The target was a putative S-adenosyl-L-methionine hydrolase from Molineuxvirinae.

Target sequence: MFNTNAKFIVIASTFRFGASQAANIENHVEAHDTLTAHGFTHKDVLGFYKEDGAEVGNAELSLAIPCTTAAQIKSMARLFCGGYNQDCIAVWNRDSNTLWLADKEGHVFHTCGAMHMSKTLPDTQAWTYTGGFYFYAE

Starting nanobody (VHH), numbered sequentially along the chain: QVQLQESGGGLVQAGGSLRLSCAASGSISSIDGMGWYRQAPGKQREFVAISIGEDIFYAGSVKGRFTISRDNAKNTVYLQMNSLEPEDTAVYYCNVNQDGEKYWGQGTQVTVSA

Co-folded model of the target and the binder:
């Protein structure tokens, strides 16, 4: 599914609350250029998140970014949280098959659980869609 | 409470250079990061460059042309803008991150004529 041997996959969005779809797509394209300019491979994915207590969630264009070191994860946390004003990034540790949330300093503050894959839409608070599969933690 | 004052904007011909400055004042404790954003008419504010921790990032459209730097003793961030293009025309805003809070300046206009 992901064509990489990297231990970690960072999953992050540049979408902002209250911005138009056109503006959010523009930011997403710029993030592609920024990652390329700094030597990070990346791939478009679709992210979904439903707030606690909400009846409906939101889907957003997101980026999956292979990382091999904790330093690279910290750099991605700084870029997306500092540069693109996101609250956190998601980090999939593929060795332990565990999904984490990390703050602007790259510190893990939440463990979302084991990563699962499904061809059908999961009934979970969050998922990532790519390559014909939904990825979700529980 | 942190106040930010940008300076150095103006009108310049394409191919020219400008240097922006932004000084932070007020209740300064430990600044995490300082950066630059810009907003062209009818567009959303977009990331230009940030110096945060030991990392420096540039938007792809400015990498190689713009250089961010900081003078931590003066709590000041600079943006050296070279090889300016008309597409760089925007209001440029300074941003500071301190203690989990984000502070913004009022902006400085940069206009690049053909």
């Amino acid at each position: 599914m992901f064509n990489t041997n990297a231990k970690f996959i960072v999953i992050a969005s540049t979408f902002r609350f209250g911005a138009s779809q056109a503006a959010n797509i523009e930011n997403h394209v710029e993030a592609h250029d920024t990652l390329t300019a700094h030597g990070f491979t990346h791939k478009d994915v679709l992210g979904f998140y439903k707030e606690d207590g909400a009846e409906v969630g939101n889907a957003e264009l997101s980026l999956a970014i292979p990382c091999t070191t904790a330093a690279q994860i910290k750099s991605m946390a700084r870029l997306f949280c500092g540069g693109y004003n996101q609250d956190c990034i998601a980090v999939w540790n593929r060795d332990s098959n565990t999904l984490w949330l990390a703050d602007k300093e790259g510190h893990v503050f939440h463990t979302c659980g084991a990563m699962h894959m499904s061809k059908t839409l999961p009934d979970t608070q969050a998922w990532t869609y790519t390559g014909g599969f939904y990825f979700y933690a529980e | 409470q942190v106040q930010l004052q940008e300076s150095g904007g103006g009108l310049v011909q394409a191919g020219g250079s400008l240097r922006l400055s932004c000084a932070a004042s007020g209740s300064i404790s430990s600044i995490d990061g300082m950066g630059w954003y810009r907003q062209a008419p009818g567009k959303q504010r977009e990331f230009v460059a940030i110096s945060i921790g030991e990392d420096i990032f540039y938007a792809g459209s400015v990498k190689g042309r713009f250089t961010i730097s900081r003078d931590n003793a003066k709590n000041t961030v600079y943006l050296q803008m070279n090889s300016l293009e008309p597409e760089d025309t925007a209001v440029y805003y300074c941003n500071v991150n301190q203690d989990g809070e984000k502070y913004w300046g009022q902006g400085t206009q940069v206009t690049v004529s053909a």

All structures and outcomes described here were predicted by computation, and none was measured experimentally.

## Variant 1: F57H

F57H, in the binder's CDR2, was strongly disfavored by the calculation relative to the starting design, the first incumbent. Phe57 had rested against the target's helical residues His38, Ser75 and Leu79, whereas the histidine variant could not be placed reliably. A smaller, more polar ring probably suited this partly hydrophobic surface poorly.

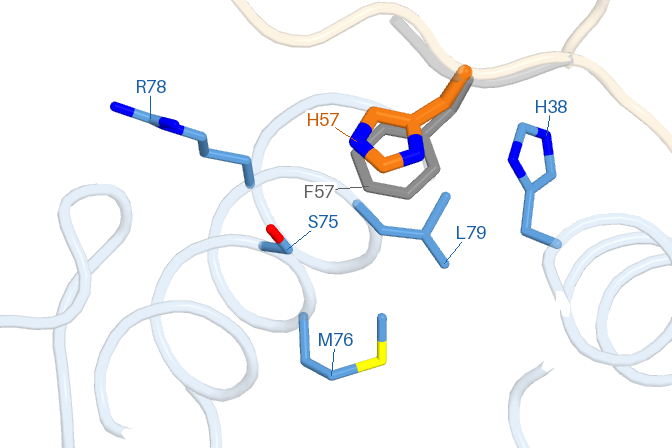
F57H on the earlier pose beside target His38, Ser75, Met76, Arg78 and Leu79, with the old side chain gray, the new one orange and target residues blue. Each close-up shows one of several predicted models, with close polar atoms joined by dashes; the description keeps to bonds found in a majority of the models.

## Variant 2: I50T/Y58T

The CDR2 pair I50T/Y58T was predicted to be very harmful. Binder Ile50 had lain against target Gly82, and the backbone of binder Tyr58 had hydrogen-bonded to target His38. No dependable binding mode emerged with the threonines, and the loss could not be assigned to either alone.

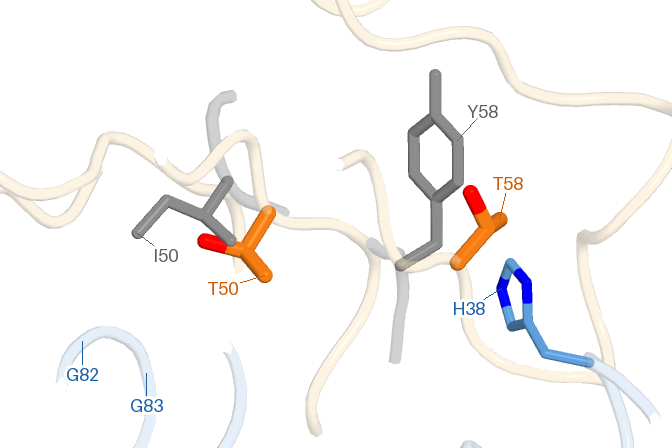
I50T/Y58T with target His38, Gly82 and Gly83.

## Variant 3: I56N

I56N, also in CDR2, was far superior by the score and became the incumbent. Both isoleucine and asparagine only grazed target His38, but the binder shifted. Its Gln44 left target Ala23 and hydrogen-bonded to target Glu26, its Phe57 reached target Thr34, and its Asn97 bonded to the backbone of target Gly82. Binder Tyr37 lost its bond to the target's Gly83 backbone, while binder Asp32 no longer lay near the like-charged target Glu105. The benefit therefore seemed indirect, perhaps because asparagine allowed a loop shape that seated the binder better.

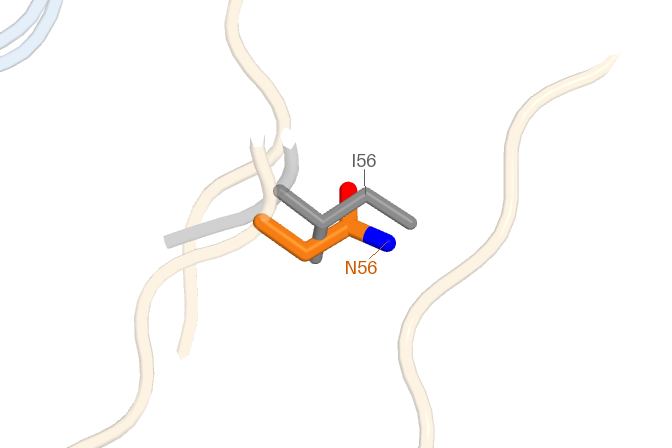
I56N, with no target residue near enough to be drawn.

## Variant 4: Y58G

The calculation heavily disfavored Y58G. Glycine preserved the backbone hydrogen bond to target His38, and binder Asp32 even gained packing against target Lys104, so the contacts did not explain the loss. The tyrosine side chain may have supported the binder's own structure around CDR2.

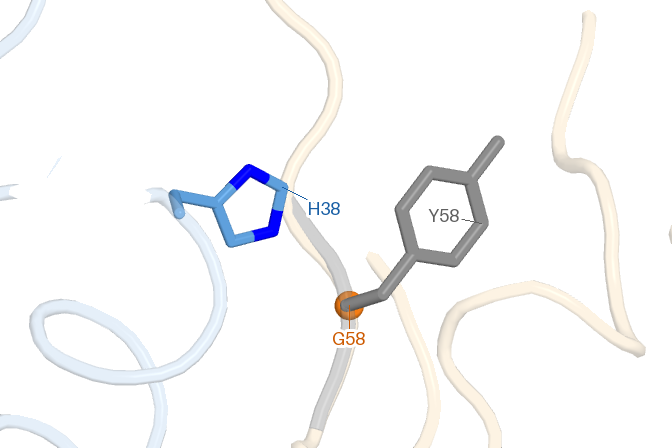
Y58G with target His38.

## Variant 5: I50H/Y58H

I50H/Y58H proved far inferior to the incumbent by the score. Binder His50 pressed against target Gly83, which Ile50 had only skimmed, and binder His58 kept the backbone bond to target His38. Nothing in these contacts accounted for the decline, and either change could have caused it.

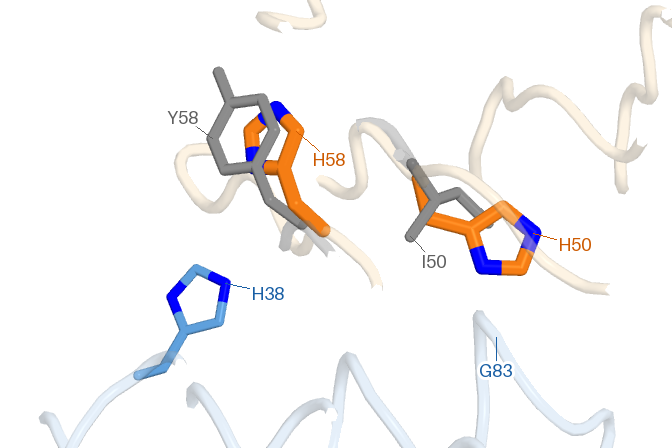
I50H/Y58H with target His38 and Gly83.

## Variant 6: Q98M

Q98M, in CDR3, was predicted to be helpful and was carried forward. Neither glutamine nor methionine made lasting contact with the target, leaving the gain unexplained by the interface. An effect on the loop's own packing was one possibility.

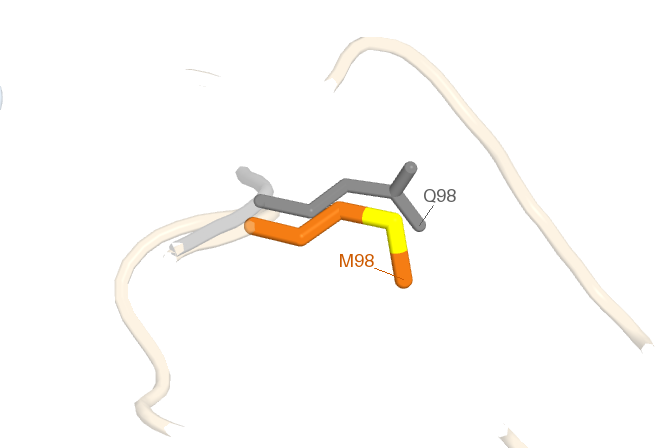
Q98M, with no target residue within drawing distance.

## Variant 7: G100K/K102R

The calculation favored the CDR3 pair G100K/K102R, which joined I56N and Q98M in the incumbent. Binder Gly100 had hydrogen-bonded through its backbone to target Asn85. Lys100 instead bonded to the backbone of target Gln86 and formed a salt bridge with target Asp87. Binder Arg102 only brushed target Gly83 and Asn85, giving up the bond from Lys102 to the Gly83 backbone. A long, positive side chain reaching an acidic loop residue was a plausible source of the gain, although neither change was tested alone.

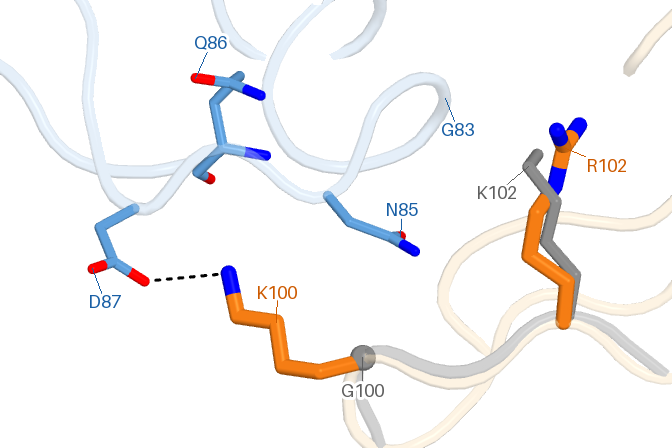
G100K/K102R with target Gly83, Asn85, Gln86 and Asp87.

## Variant 8: E54W

E54W, in CDR2, was predicted to be severely harmful. Binder Glu54 had scarcely met target Arg78, whereas tryptophan packed against it. The added contact may not have repaid the removal of a negative charge near the arginine, or the cost of accommodating a bulky ring.

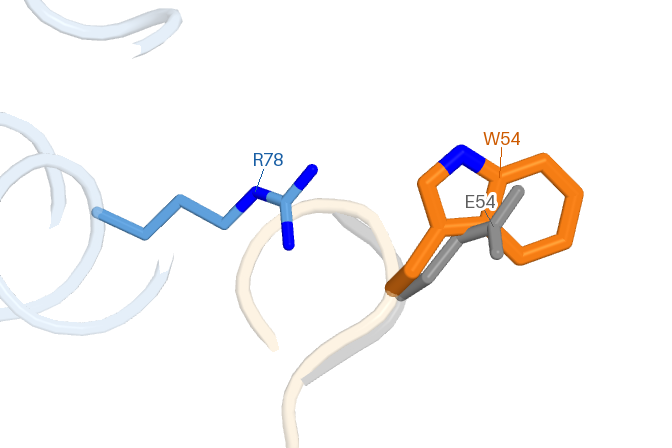
E54W with target Arg78.

## Variant 9: Y58G/E101D

By the score, Y58G/E101D was inferior. Binder Gly58 again retained the backbone bond to target His38, and Asp101 in CDR3 was as marginal to target Asn85 as Glu101 had been. The contacts offered no explanation, though the earlier result made Y58G the likelier cause. The loss was smaller this time, but the incumbent had also changed, so E101D could not be credited with softening it.

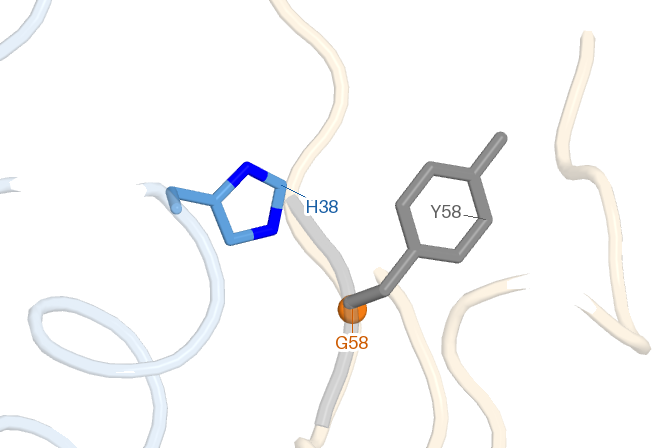
The Y58G change with target His38.

## Variant 10: E54F

E54F was disfavored by the calculation. Like tryptophan, phenylalanine lay against target Arg78, and binder Lys100 additionally lost its bond to the target's Gln86 backbone. The two aromatic variants together suggested that an acidic side chain near this arginine was worth more than extra packing.

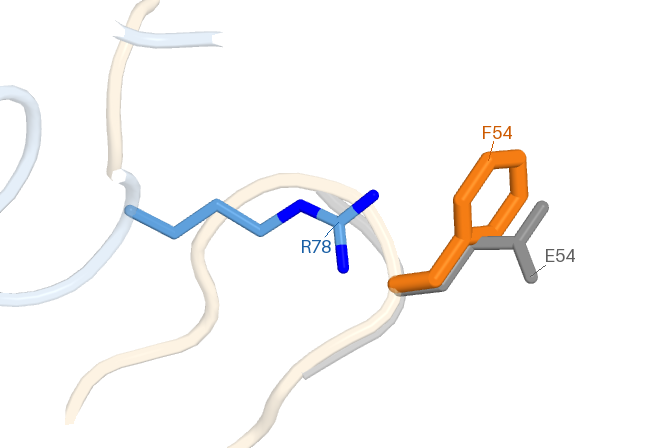
E54F with target Arg78.

## Variant 11: I52R

For I52R, in CDR2, the predicted harm was large. Binder Ile52 had packed against target Arg78 and Gly82. In a shifted pose, arginine instead formed a salt bridge with target Glu30, hydrogen-bonded to target Asn27 and the Gly83 backbone, and leaned on target Gly83 and Tyr84.

Binder Asp32 exchanged its salt bridge to target Lys104 for one to target Arg16, and binder Gln44 lost its bond to target Glu26. Binder Phe47 moved from target Glu30 to Asp33, while binder Ile50 came against Glu30. A long, positive side chain probably could not occupy the site beside target Arg78, and the new contacts appeared not to compensate for the displacement.

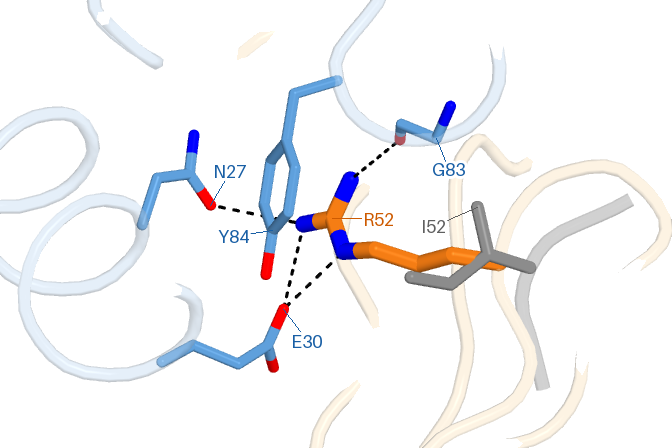
I52R, with the old binder laid onto the new pose, beside target Asn27, Glu30, Gly83 and Tyr84.

## Variant 12: N56Y/Y58S

N56Y/Y58S was inferior by the score. Binder Tyr56 remained at the fringe of target His38 and binder Ser58 kept the backbone bond to it, but binder Lys100 lost its bond to the target's Gln86 backbone. The variant removed both the asparagine favored earlier and the tyrosine whose removal had been costly, so their contributions could not be separated.

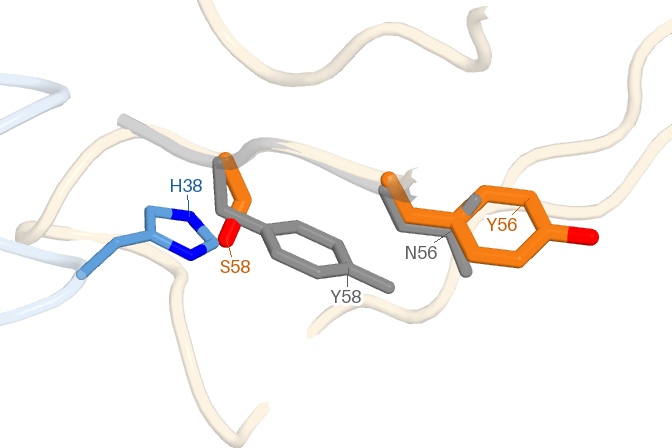
N56Y/Y58S with target His38.

## Variant 13: D55Q

The calculation strongly disfavored D55Q, in CDR2. Binder Asp55 had packed against target Ser75 and Arg78, with a hydrogen bond to the serine and a salt bridge to the arginine. Glutamine packed against and hydrogen-bonded to both, but lacked the charge for a salt bridge. Binder Tyr37 also lost its packing against target Glu30. Neutral hydrogen bonding thus seemed a poor substitute for the charge pair.

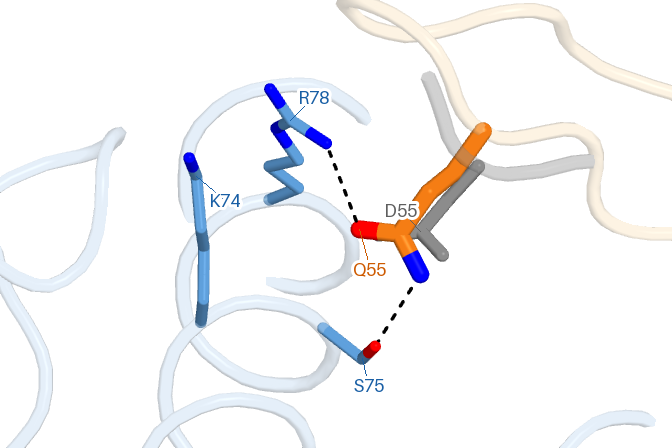
D55Q with target Lys74, Ser75 and Arg78.

## Variant 14: D55Y

D55Y was predicted to be highly harmful. Where aspartate had anchored the binder to target Ser75 and Arg78, tyrosine left no trustworthy pose. Like glutamine, it was neutral and larger than aspartate, consistent with a site that preferred a short, acidic side chain.

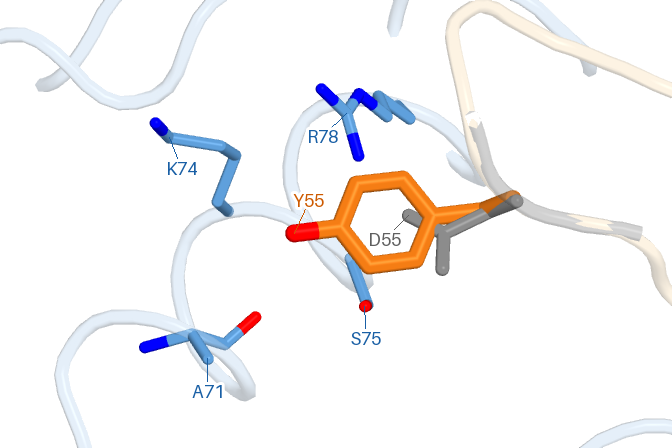
D55Y on the earlier pose beside target Ala71, Lys74, Ser75 and Arg78.

## Variant 15: D32N

D32N, in CDR1, was disfavored by the calculation. The binder adopted a different pose, in which the salt bridge from Asp32 to target Lys104 gave way to a hydrogen bond from Asn32 to target Asn85. Because the side chains are nearly the same shape, the charge had probably helped to orient the binder.

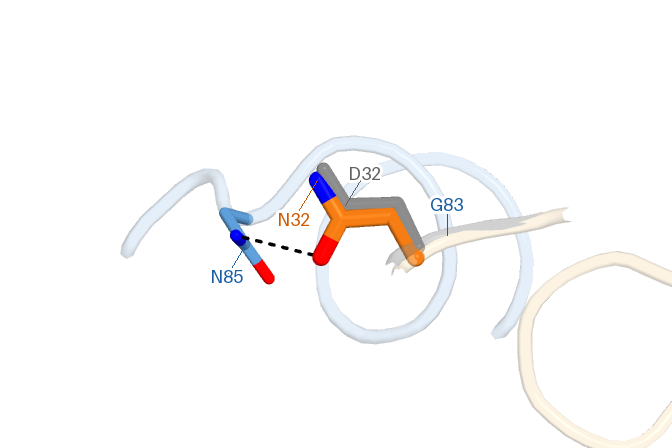
D32N, with the old binder laid onto the new pose, beside target Gly83 and Asn85.

## Variant 16: Y58P

Y58P was greatly inferior by the score. The backbone bond from binder Tyr58 to target His38 could no longer be assessed because the pose was uncertain. Proline lacks an amide hydrogen and constrains the chain, which may have compounded the loss of the tyrosine side chain common to every variant at this position.

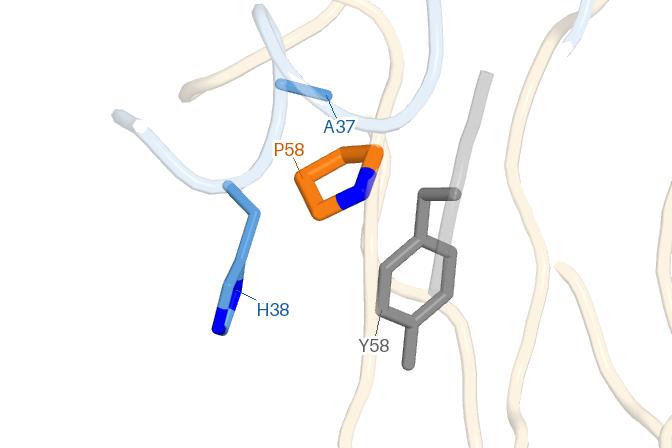
Y58P with target Ala37 and His38.

## The final design and the target's preferences

The best design was variant 7, carrying I56N/Q98M/G100K/K102R. It was far superior to the starting design by the score, and its interface was predicted with confidence.

Final sequence: QVQLQESGGGLVQAGGSLRLSCAASGSISSIDGMGWYRQAPGKQREFVAISIGEDNFYAGSVKGRFTISRDNAKNTVYLQMNSLEPEDTAVYYCNVNMDKERYWGQGTQVTVSA

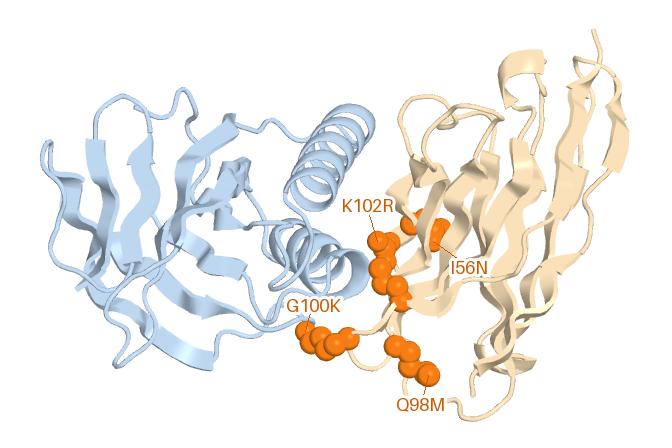
The final complex, with the target pale blue, the binder pale orange and side chains that differ from the start shown as orange spheres.

The predictions favored a binder that met the target's helices with hydrophobic side chains: Phe57 against target Thr34, His38, Ser75 and Leu79, and Ile52 against target Arg78 and Gly82. They also favored complementary charges, with binder Asp55 paired to target Arg78, Asp32 to target Lys104 and Lys100 to target Asp87, although the last was assessed only together with Arg102.

The binder's Asn97 bonded to the target backbone at Gly82 and Gly83. In the framework, Tyr37 and Phe47 engaged target Glu30, Gln44 engaged target Glu26, and Lys63 lay against target Ala37 and His38. None of these binder positions was varied. Binder Glu54, Asn56, Tyr58 and Met98 were preferred despite little or no side-chain contact with the target.

The predictions argued against neutralizing binder Asp32 or Asp55, placing aromatic rings at position 54, introducing arginine at 52 or histidine at 57, and replacing Tyr58, even when its backbone hydrogen bond survived.